# Mutating a helical minibinder against ManA

A tryptophan, set among leucines, valines and isoleucines, distinguished this site on ManA, a mannose-6-phosphate isomerase from Nostocales. Every structure and binding outcome here was computed rather than measured.

Target sequence: MPRVKLEQLSLIKMLWLHLPIQVYPIWGKLLKNTNTHLVEKLIMTPNENNTQSNINELSPHSGTRYWGEVEVIEEGETYRISRLEIKPRHGIKPQIHYHRNEHWVVVSGVAKVTCGEKEILLNRNESTYVPAATLHKVENPGQIPLIILEIQNGEYLGEDDTERPYDLNLVKPVAEGQ

Starting 66-residue minibinder: MTQREFGIMITRMLIKKFDRFIKELEAKYGVDGDKLKTDDKKAVEEYEALKEMKALMEEALKQLLQ

Co-folded model of the target and the binder:
């Protein structure tokens, strides 16, 4: 399976490659803007609450996990975009979501991704798609933190839409919200 | 998710983020019409760039929606 050589791609160009062709000329203008570094910074900056005070309370989805950290960048009715930081030699346990799909873009480090029966390594600026109702896990096999931009999209993004097959015979699932 | 749905989601996210940063600059420096009230050349350049980028994304969203 051919992969796009990603060492020369920015985050914006990576997102652009997943867009419909009808908007390519407009996004091309964005890519040629001298402030593309500003755009990438803004994408990775967590959104603030909509309150007048701009109090930076974390989304309930944001927080520390045993494997690292989740920081919600943007959240709408049918989507959530998060920055995941996965510690060296740690990973997110296998899980299934029935009402959402996920896109993962590696920002830094290397990800070992299992999706269904397939296992792949993703380097910086590479990405993968996880369909709904598909068993998946991600691991950091490396020595530096793995930074992933996670895009979740679906009709229902509640935390209770998580099945962990290896914990199904248990009444007490892992508390880290995987 | 289809390419169209992904495009709509990302474009809306960018519009929201550009608008937030524009409003932060406007609150910090004030505005006179469509110009930021400051002699800070870097802030003026960022403000104008953000407005241009937001307009591009609004155009992209319009095309994605029909």
């Amino acid at each position: 399976m051919p992969r796009v050589k990603l060492e020369q791609l920015s985050l914006i160009k990576m997102l652009w490659l997943h867009l419909p062709i009808q908007v390519y000329p407009i996004w091309g203008k964005l890519l040629k803007n001298t402030n593309t570094h500003l755009v990438e910074k803004l994408i990775m900056t967590p959104n603030e609450n909509n309150t007048q005070s701009n109090i930076n309370e974390l989304s309930p989805h944001s927080g520390t996990r045993y494997w690292g950290e989740v920081e919600v960048i943007e959240e709408g009715e049918t989507y959530r975009i998060s920055r995941l930081e996965i510690k060296p030699r740690h990973g997110i346990k296998p899980q299934i979501h029935y009402h959402r799909n996920e896109h993962w873009v590696v920002v830094s480090g290397v990800a070992k991704v299992t999706c269904g029966e397939k296992e792949i390594l993703l380097n910086r600026n590479e990405s993968t798609y996880v369909p709904a109702a598909t068993l998946h896990k991600v691991e950091n096999p490396g020595q530096i933190p793995l930074i992933i931009l996670e895009i979740q999209n679906g009709e229902y993004l509640g935390e209770d839409d998580t099945e962990r097959p290896y914990d199904l015979n248990l009444v007490k699932p892992v508390a880290e919200g995987q | 998710m289809t390419q169209r749905e992904f495009g709509i989601m990302i474009t809306r996210m960018l519009i929201k983020k550009f608008d937030r940063f524009i409003k932060e600059l406007e609150a910090k420096y004030g505005v006179d019409g469509d110009k930021l009230k400051t002699d800070d050349k870097k802030a003026v350049e960022e403000y104008e760039a953000l407005k241009e980028m937001k307009a591009l994304m609004e155009e992209a969203l319009k095309q994605l929606l029909q």

All mutations were in the binder, and each variant was built on the running best and compared with it.

## 1. Lys16Leu/Lys17Glu

Lys16Leu/Lys17Glu was predicted to impair binding. It replaced neighboring positive charges on the binder's first helix with a hydrophobic side chain and an acid. Neither the start nor the variant docked reliably, so contacts offered no explanation.

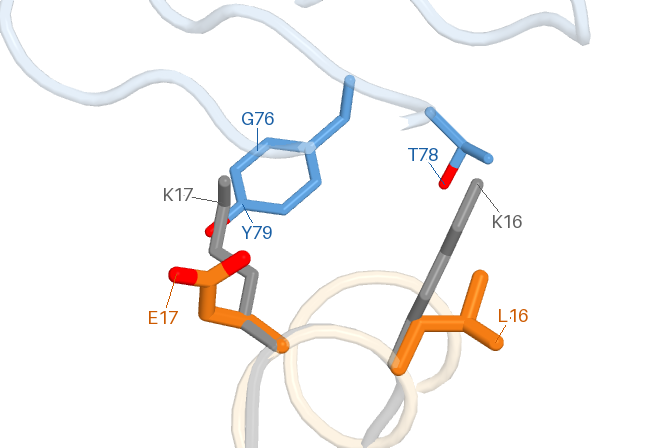
Lys17Glu and Lys16Leu with the old binder laid onto the new pose, showing old side chains in gray, new ones in orange and target Gly76, Thr78 and Tyr79 in blue. Dashes in these pictures mark polar contacts in a single prediction; only those that persist from model to model count as bonds in the text.

## 2. Phe18Leu/Leu50Tyr/Met53Thr/Ala60His

Predicted affinity decreased with Phe18Leu/Leu50Tyr/Met53Thr/Ala60His. The first helix lost an aromatic ring, and three nonpolar positions on the second gained polar groups. The binder's placement stayed uncertain, leaving the cause open.

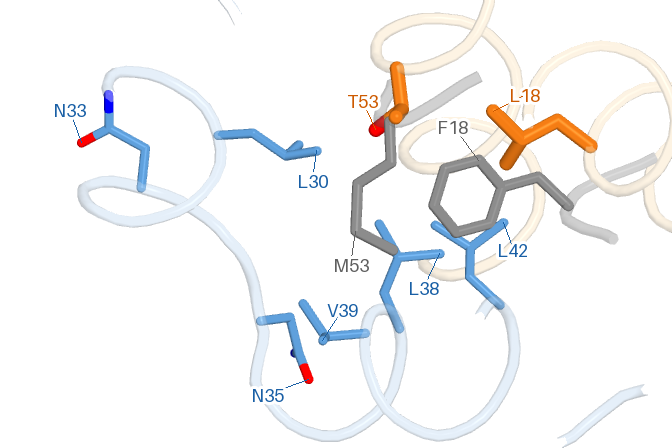
Met53Thr and Phe18Leu with target Leu30, Asn33, Asn35, Leu38, Val39 and Leu42.

## 3. Gln3Ile/Arg20Lys/Ala60Leu/Leu64Met

The predicted effect of Gln3Ile/Arg20Lys/Ala60Leu/Leu64Met was negative. Binder positions 3 and 60 became more hydrophobic, while the other two swaps were conservative. Again there was no dependable complex to interpret.

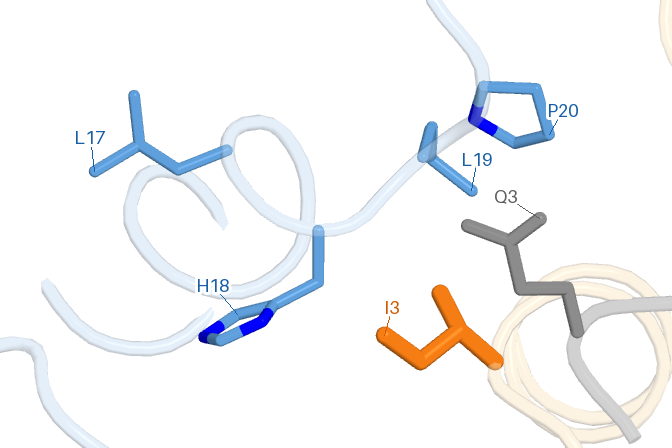
Gln3Ile with target Leu17, His18, Leu19 and Pro20.

## 4. Phe6Leu/Leu64Phe

Phe6Leu/Leu64Phe decreased predicted affinity. It effectively moved an aromatic ring from early in the first helix to late in the second, without establishing a clear binding mode.

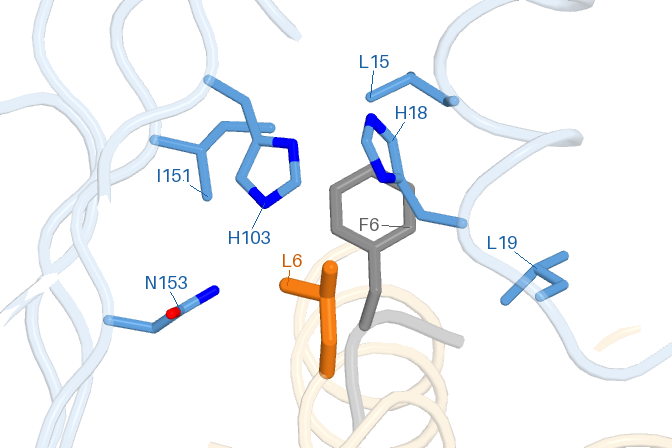
Phe6Leu with target Leu15, His18, Leu19, His103, Ile151 and Asn153.

## 5. Arg4Met/Met9Ile/Lys16Phe/Met57Asp

Arg4Met/Met9Ile/Lys16Phe/Met57Asp had a negative predicted effect. The first helix became more hydrophobic and the second gained an acid. Docking remained unresolved, and the starting design was still the running best.

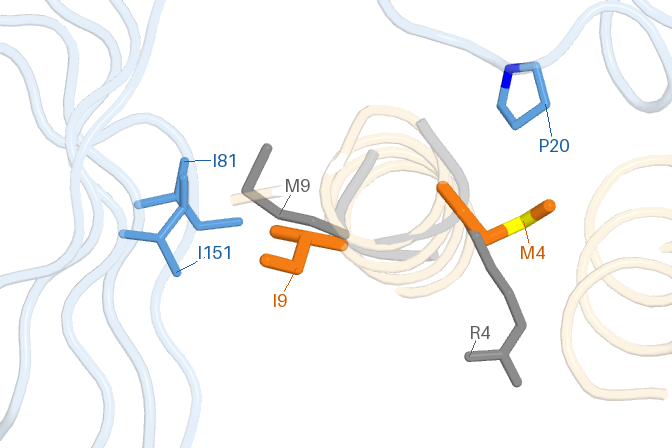
Met9Ile and Arg4Met with target Pro20, Ile81 and Ile151, the old binder laid onto the new pose.

## 6. Phe21Ala

Phe21Ala was predicted to improve binding. The binder now took a well-defined position, with Ala21 on its first helix against target Leu42. Its Phe6, Met13, Leu14 and Phe18 also met hydrophobic target side chains. The large ring may have obstructed a close approach that a methyl group allowed. This variant became the running best.

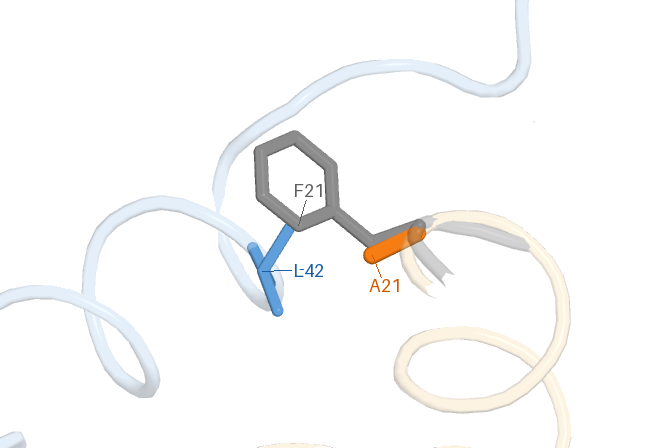
Phe21Ala with target Leu42, the old binder laid onto the new pose.

## 7. Gln3His/Met13Lys

With Gln3His/Met13Lys, predicted affinity decreased. Binder Gln3 had hydrogen-bonded to the backbone of target Leu19, and binder Met13 had rested on target Ile43. The variant could not be placed reliably and was dropped. Burying a lysine charge against isoleucine would plausibly be costly, though the histidine may also have contributed.

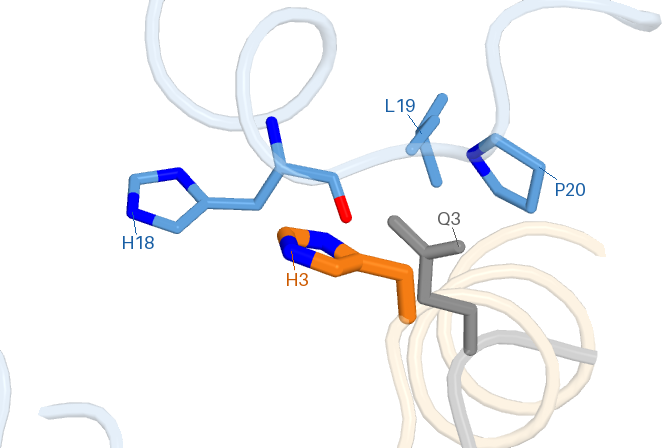
Gln3His with target His18, Leu19 and Pro20.

## 8. Phe6Ile/Phe18Met/Ala21Ile/Ala60Met

Phe6Ile/Phe18Met/Ala21Ile/Ala60Met was predicted to impair binding severely. Binder Phe6 had covered target His18, Leu19 and Ile151, and binder Phe18 had met target Leu30, Val39 and Leu42. The alanines had faced target Leu42 and the Val23–Ile26 patch, respectively. Removing broad rings while crowding close contacts may explain why the defined pose disappeared. None of the mutations was kept.

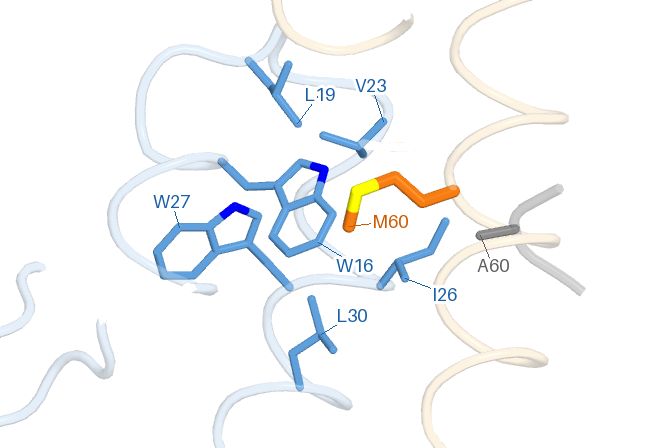
Ala60Met with target Trp16, Leu19, Val23, Ile26, Trp27 and Leu30.

## 9. Phe6Ala/Met13His/Leu14Ile/Gln63Asp

Predicted affinity decreased sharply with Phe6Ala/Met13His/Leu14Ile/Gln63Asp. Besides removing the binder's Phe6 ring, it altered both side chains that had leaned on target Ile43, including Leu14, which had also touched target Trp27. Binder Gln63, previously against target Ile26, became charged. Docking became uncertain, perhaps through lost hydrophobic packing, and the variant was discarded.

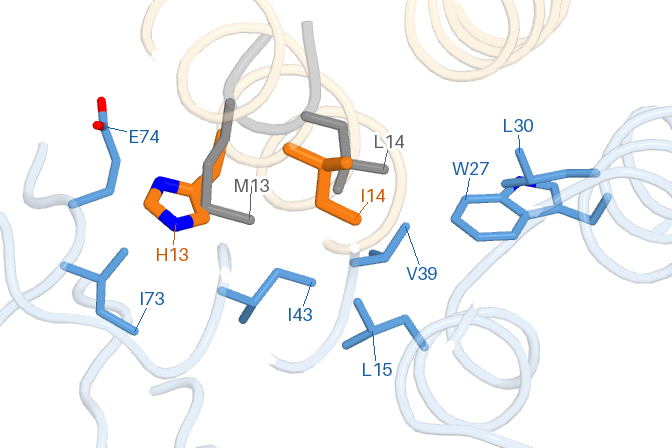
Met13His and Leu14Ile with target residues including Trp27, Val39, Ile43 and Ile73.

## 10. Met9Ala/Gln63Ile

Met9Ala/Gln63Ile increased predicted affinity. Binder Met9 had touched target Tyr79, whereas Ala9 met both Tyr79 and Ile81 on the target's strands. Binder position 63 exchanged a backbone hydrogen bond to target Gln22 and contact with Ile26 for packing against target Val23.

Binder Met1 and Ile10 also reached target Ile151, and binder Arg12 reached target Glu74. This suggested a more closely seated first helix, though neither mutation was tested alone. Both were carried forward.

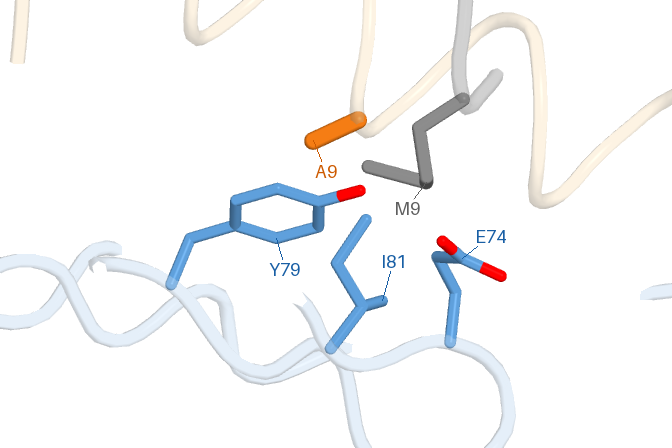
Met9Ala with target Glu74, Tyr79 and Ile81.

## 11. Gln3Arg/Ala60Ser

The predicted effect of Gln3Arg/Ala60Ser was positive. Binder Arg3 kept the glutamine's packing against target Leu19 and Pro20, added His18, and hydrogen-bonded to the target backbone at Leu17 and Leu19. Arginine's several donors suit exposed carbonyls. Binder Ser60 stayed against target Ile26, gave up Val23 and hydrogen-bonded to target Trp27 while adding little bulk.

Elsewhere, binder Glu45 and Glu52 gained hydrogen bonds to target Asn35 and Asn33, respectively, while binder Met53 left target Val39. Either mutation could have driven the gain, and both entered the running best.

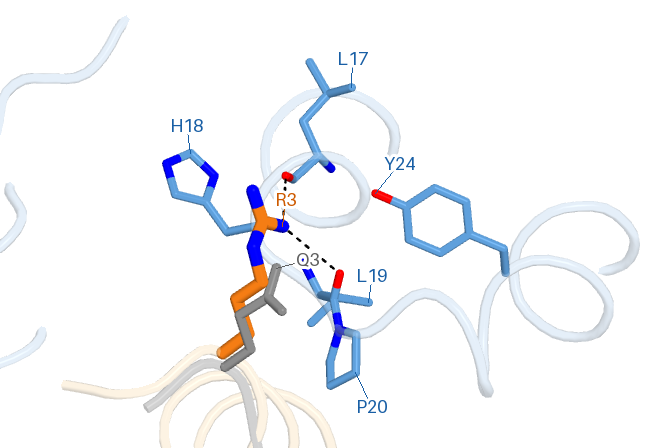
Gln3Arg with target Leu17, His18, Leu19, Pro20 and Tyr24.

## 12. Arg20Glu

Arg20Glu was predicted to improve binding. Both side chains hydrogen-bonded to Asn47 in a target loop, although glutamate lacked arginine's packing there. One helical turn away, binder Lys17 traded hydrogen bonds with target Asn47 and the Leu42 backbone for a salt bridge to target Glu71. The charge reversal may have eased repulsion in this lysine-rich stretch of the binder. It was retained.

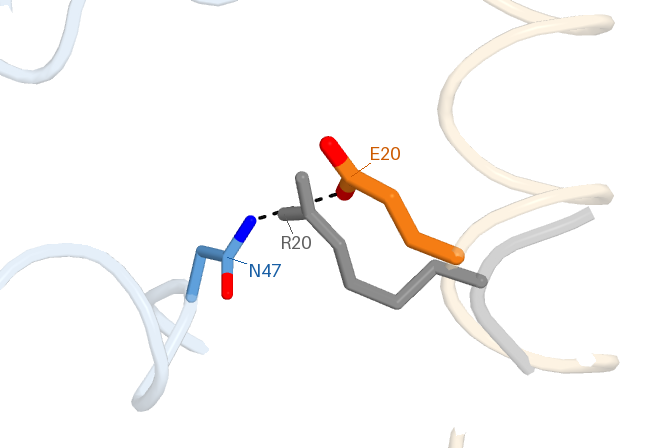
Arg20Glu with target Asn47.

## 13. Phe18Tyr/Glu45Phe/Glu52Arg/Leu64Phe

Phe18Tyr/Glu45Phe/Glu52Arg/Leu64Phe had a strongly negative predicted effect. Binder Phe18 had lain against target Val39 and Leu42, a poor setting for a hydroxyl. Binder Glu52 had hydrogen-bonded to target Asn33, binder Leu64 had fitted against target Pro20 and Val23, and binder Glu45 had only grazed the surface. With no trustworthy pose, the possible causes could not be separated, and the running best stood.

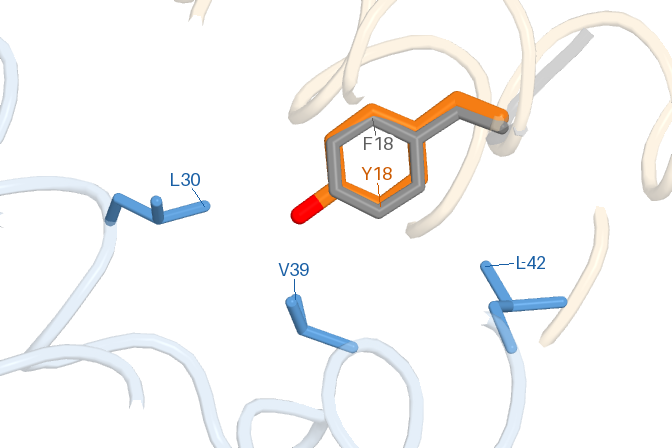
Phe18Tyr with target Leu30, Val39 and Leu42.

## 14. Ile10Val/Arg12Ala/Glu48Gln/Ala49Ser

Predicted affinity increased with Ile10Val/Arg12Ala/Glu48Gln/Ala49Ser. Binder Val10 kept target Leu15 and Trp27 but lost Ile151, and binder Ala12 still touched target Glu74. On the second helix, Ser49 added a hydrogen bond to the existing contact with target Asn35, while position 48 remained without a steady partner.

Binder Met1 gained contacts with target Glu102 and Tyr129, and binder Glu5 with target Asn153, as binder Ile63 withdrew from target Gln22 and Ile26. Smaller side chains may have let the first helix settle toward the strands. All four mutations were carried forward together.

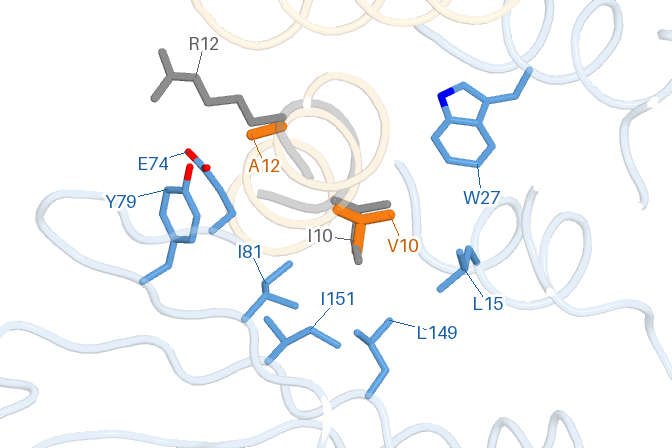
Ile10Val and Arg12Ala with target residues including Leu15, Trp27, Glu74 and Ile151.

## 15. Ala12Tyr

Ala12Tyr was predicted to impair binding substantially. Tyrosine touched target Glu74 just as alanine had, but binder Met1 lost its packing against target Glu102, and binder Glu20 its hydrogen bond to target Asn47. Losses on both sides hinted that the rigid ring displaced the helix, although they only partly explained so large a drop. Alanine stayed.

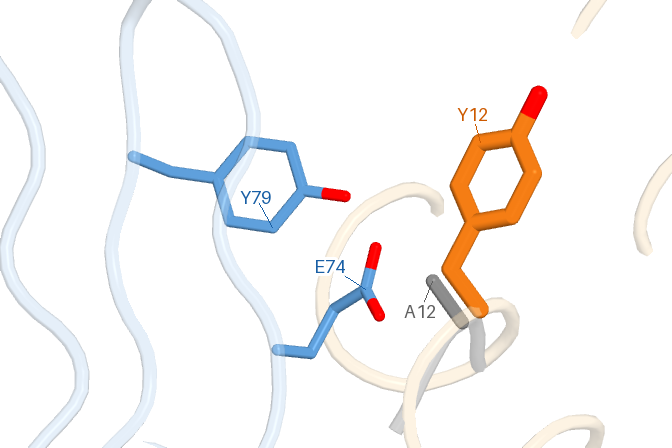
Ala12Tyr with target Glu74 and Tyr79.

## 16. Arg3Gln/Leu14Lys/Lys16Arg/Leu64Phe

Arg3Gln/Leu14Lys/Lys16Arg/Leu64Phe greatly decreased predicted affinity. It removed the arginine that had gripped the target backbone and put a charge where binder Leu14 had met target Trp27. It also enlarged binder Leu64 and replaced binder Lys16, which had engaged target Glu74 and the Ile73 backbone. No reliable pose survived. A buried lysine was one plausible cause, and the variant was set aside.

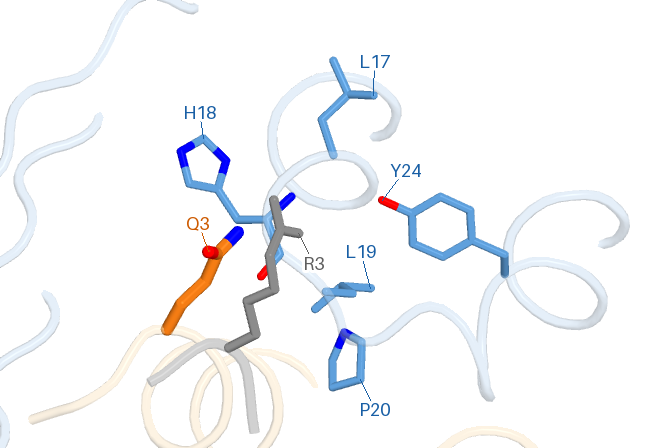
Arg3Gln with target Leu17, His18, Leu19, Pro20 and Tyr24, the variant laid onto the earlier design's pose.

## 17. Phe18Ile/Leu64His

For Phe18Ile/Leu64His, the predicted effect was negative. Binder Ile18 reached target Val39 but no longer Leu42. Binder His64 kept target Pro20 and Val23, and binder Met53 gained contact with target Asn35. The shorter reach of isoleucine or the polarity of histidine against a nonpolar patch could have been responsible. Neither was adopted.

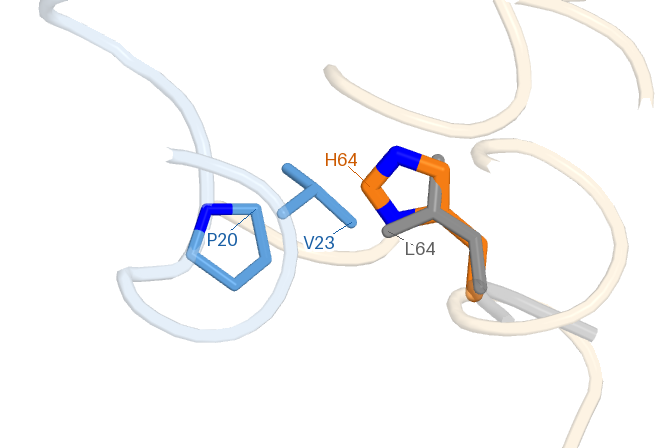
Leu64His with target Pro20 and Val23.

## 18. Arg4Tyr

Arg4Tyr left predicted affinity essentially unchanged. Early in the binder's first helix, arginine had only brushed target Pro20, whereas tyrosine packed against it and hydrogen-bonded to target Gln22. Binder Ile63 also regained contact with that glutamine. The added contacts brought no evident benefit, and the running best was kept.

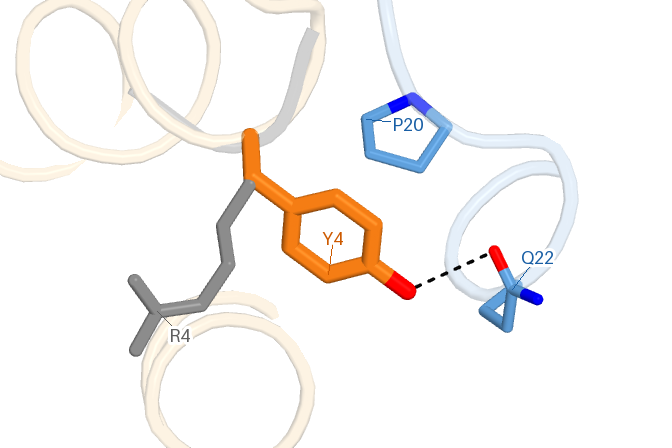
Arg4Tyr with target Pro20 and Gln22.

## The final design

Variant 14 was the best overall, with a confidently modelled interface and far higher predicted affinity than the start. It carried Gln3Arg/Met9Ala/Ile10Val/Arg12Ala/Arg20Glu/Phe21Ala/Glu48Gln/Ala49Ser/Ala60Ser/Gln63Ile.

Final sequence: MTRREFGIAVTAMLIKKFDEAIKELEAKYGVDGDKLKTDDKKAVEEYQSLKEMKALMEESLKILLQ

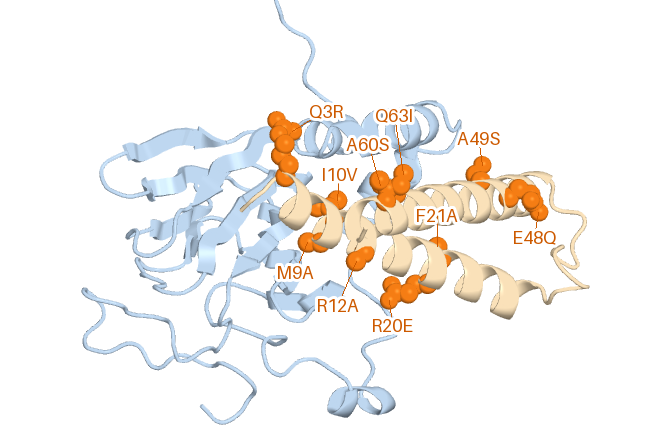
The whole final complex, with the target in pale blue, the binder in pale orange and side chains that differ from the start as orange spheres.

## What ManA wanted from a binder

The predictions favored two helices presenting a hydrophobic face around target Trp27, which binder Val10, Leu14 and Met57 contacted. Binder Phe6 covered target Leu15, His18 and Leu19, binder Met13 lay against target Ile43 and the strands, and binder Phe18 spanned target Val39 and Leu42. On the second helix, Met53 and Leu56 met target Leu30, while binder Ile63 and Leu64 met target Val23.

Small side chains were favored at close approaches: alanine at binder positions 9, 12 and 21, and hydrogen-bonding serine at 49 and 60. Single mutations supported alanine over phenylalanine at 21 and over tyrosine at 12, while the other preferences for small residues came from combined changes.

At the polar edges, the predictions favored binder Arg3 against the target backbone, binder Lys16 beside target Glu74, and glutamate over arginine at binder position 20 beside target Asn47. They disfavored variants that put lysine at binder position 13 or 14, added a bulky side chain at 60, or replaced binder Phe6, Phe18 or Leu64, although each of those changes came with others.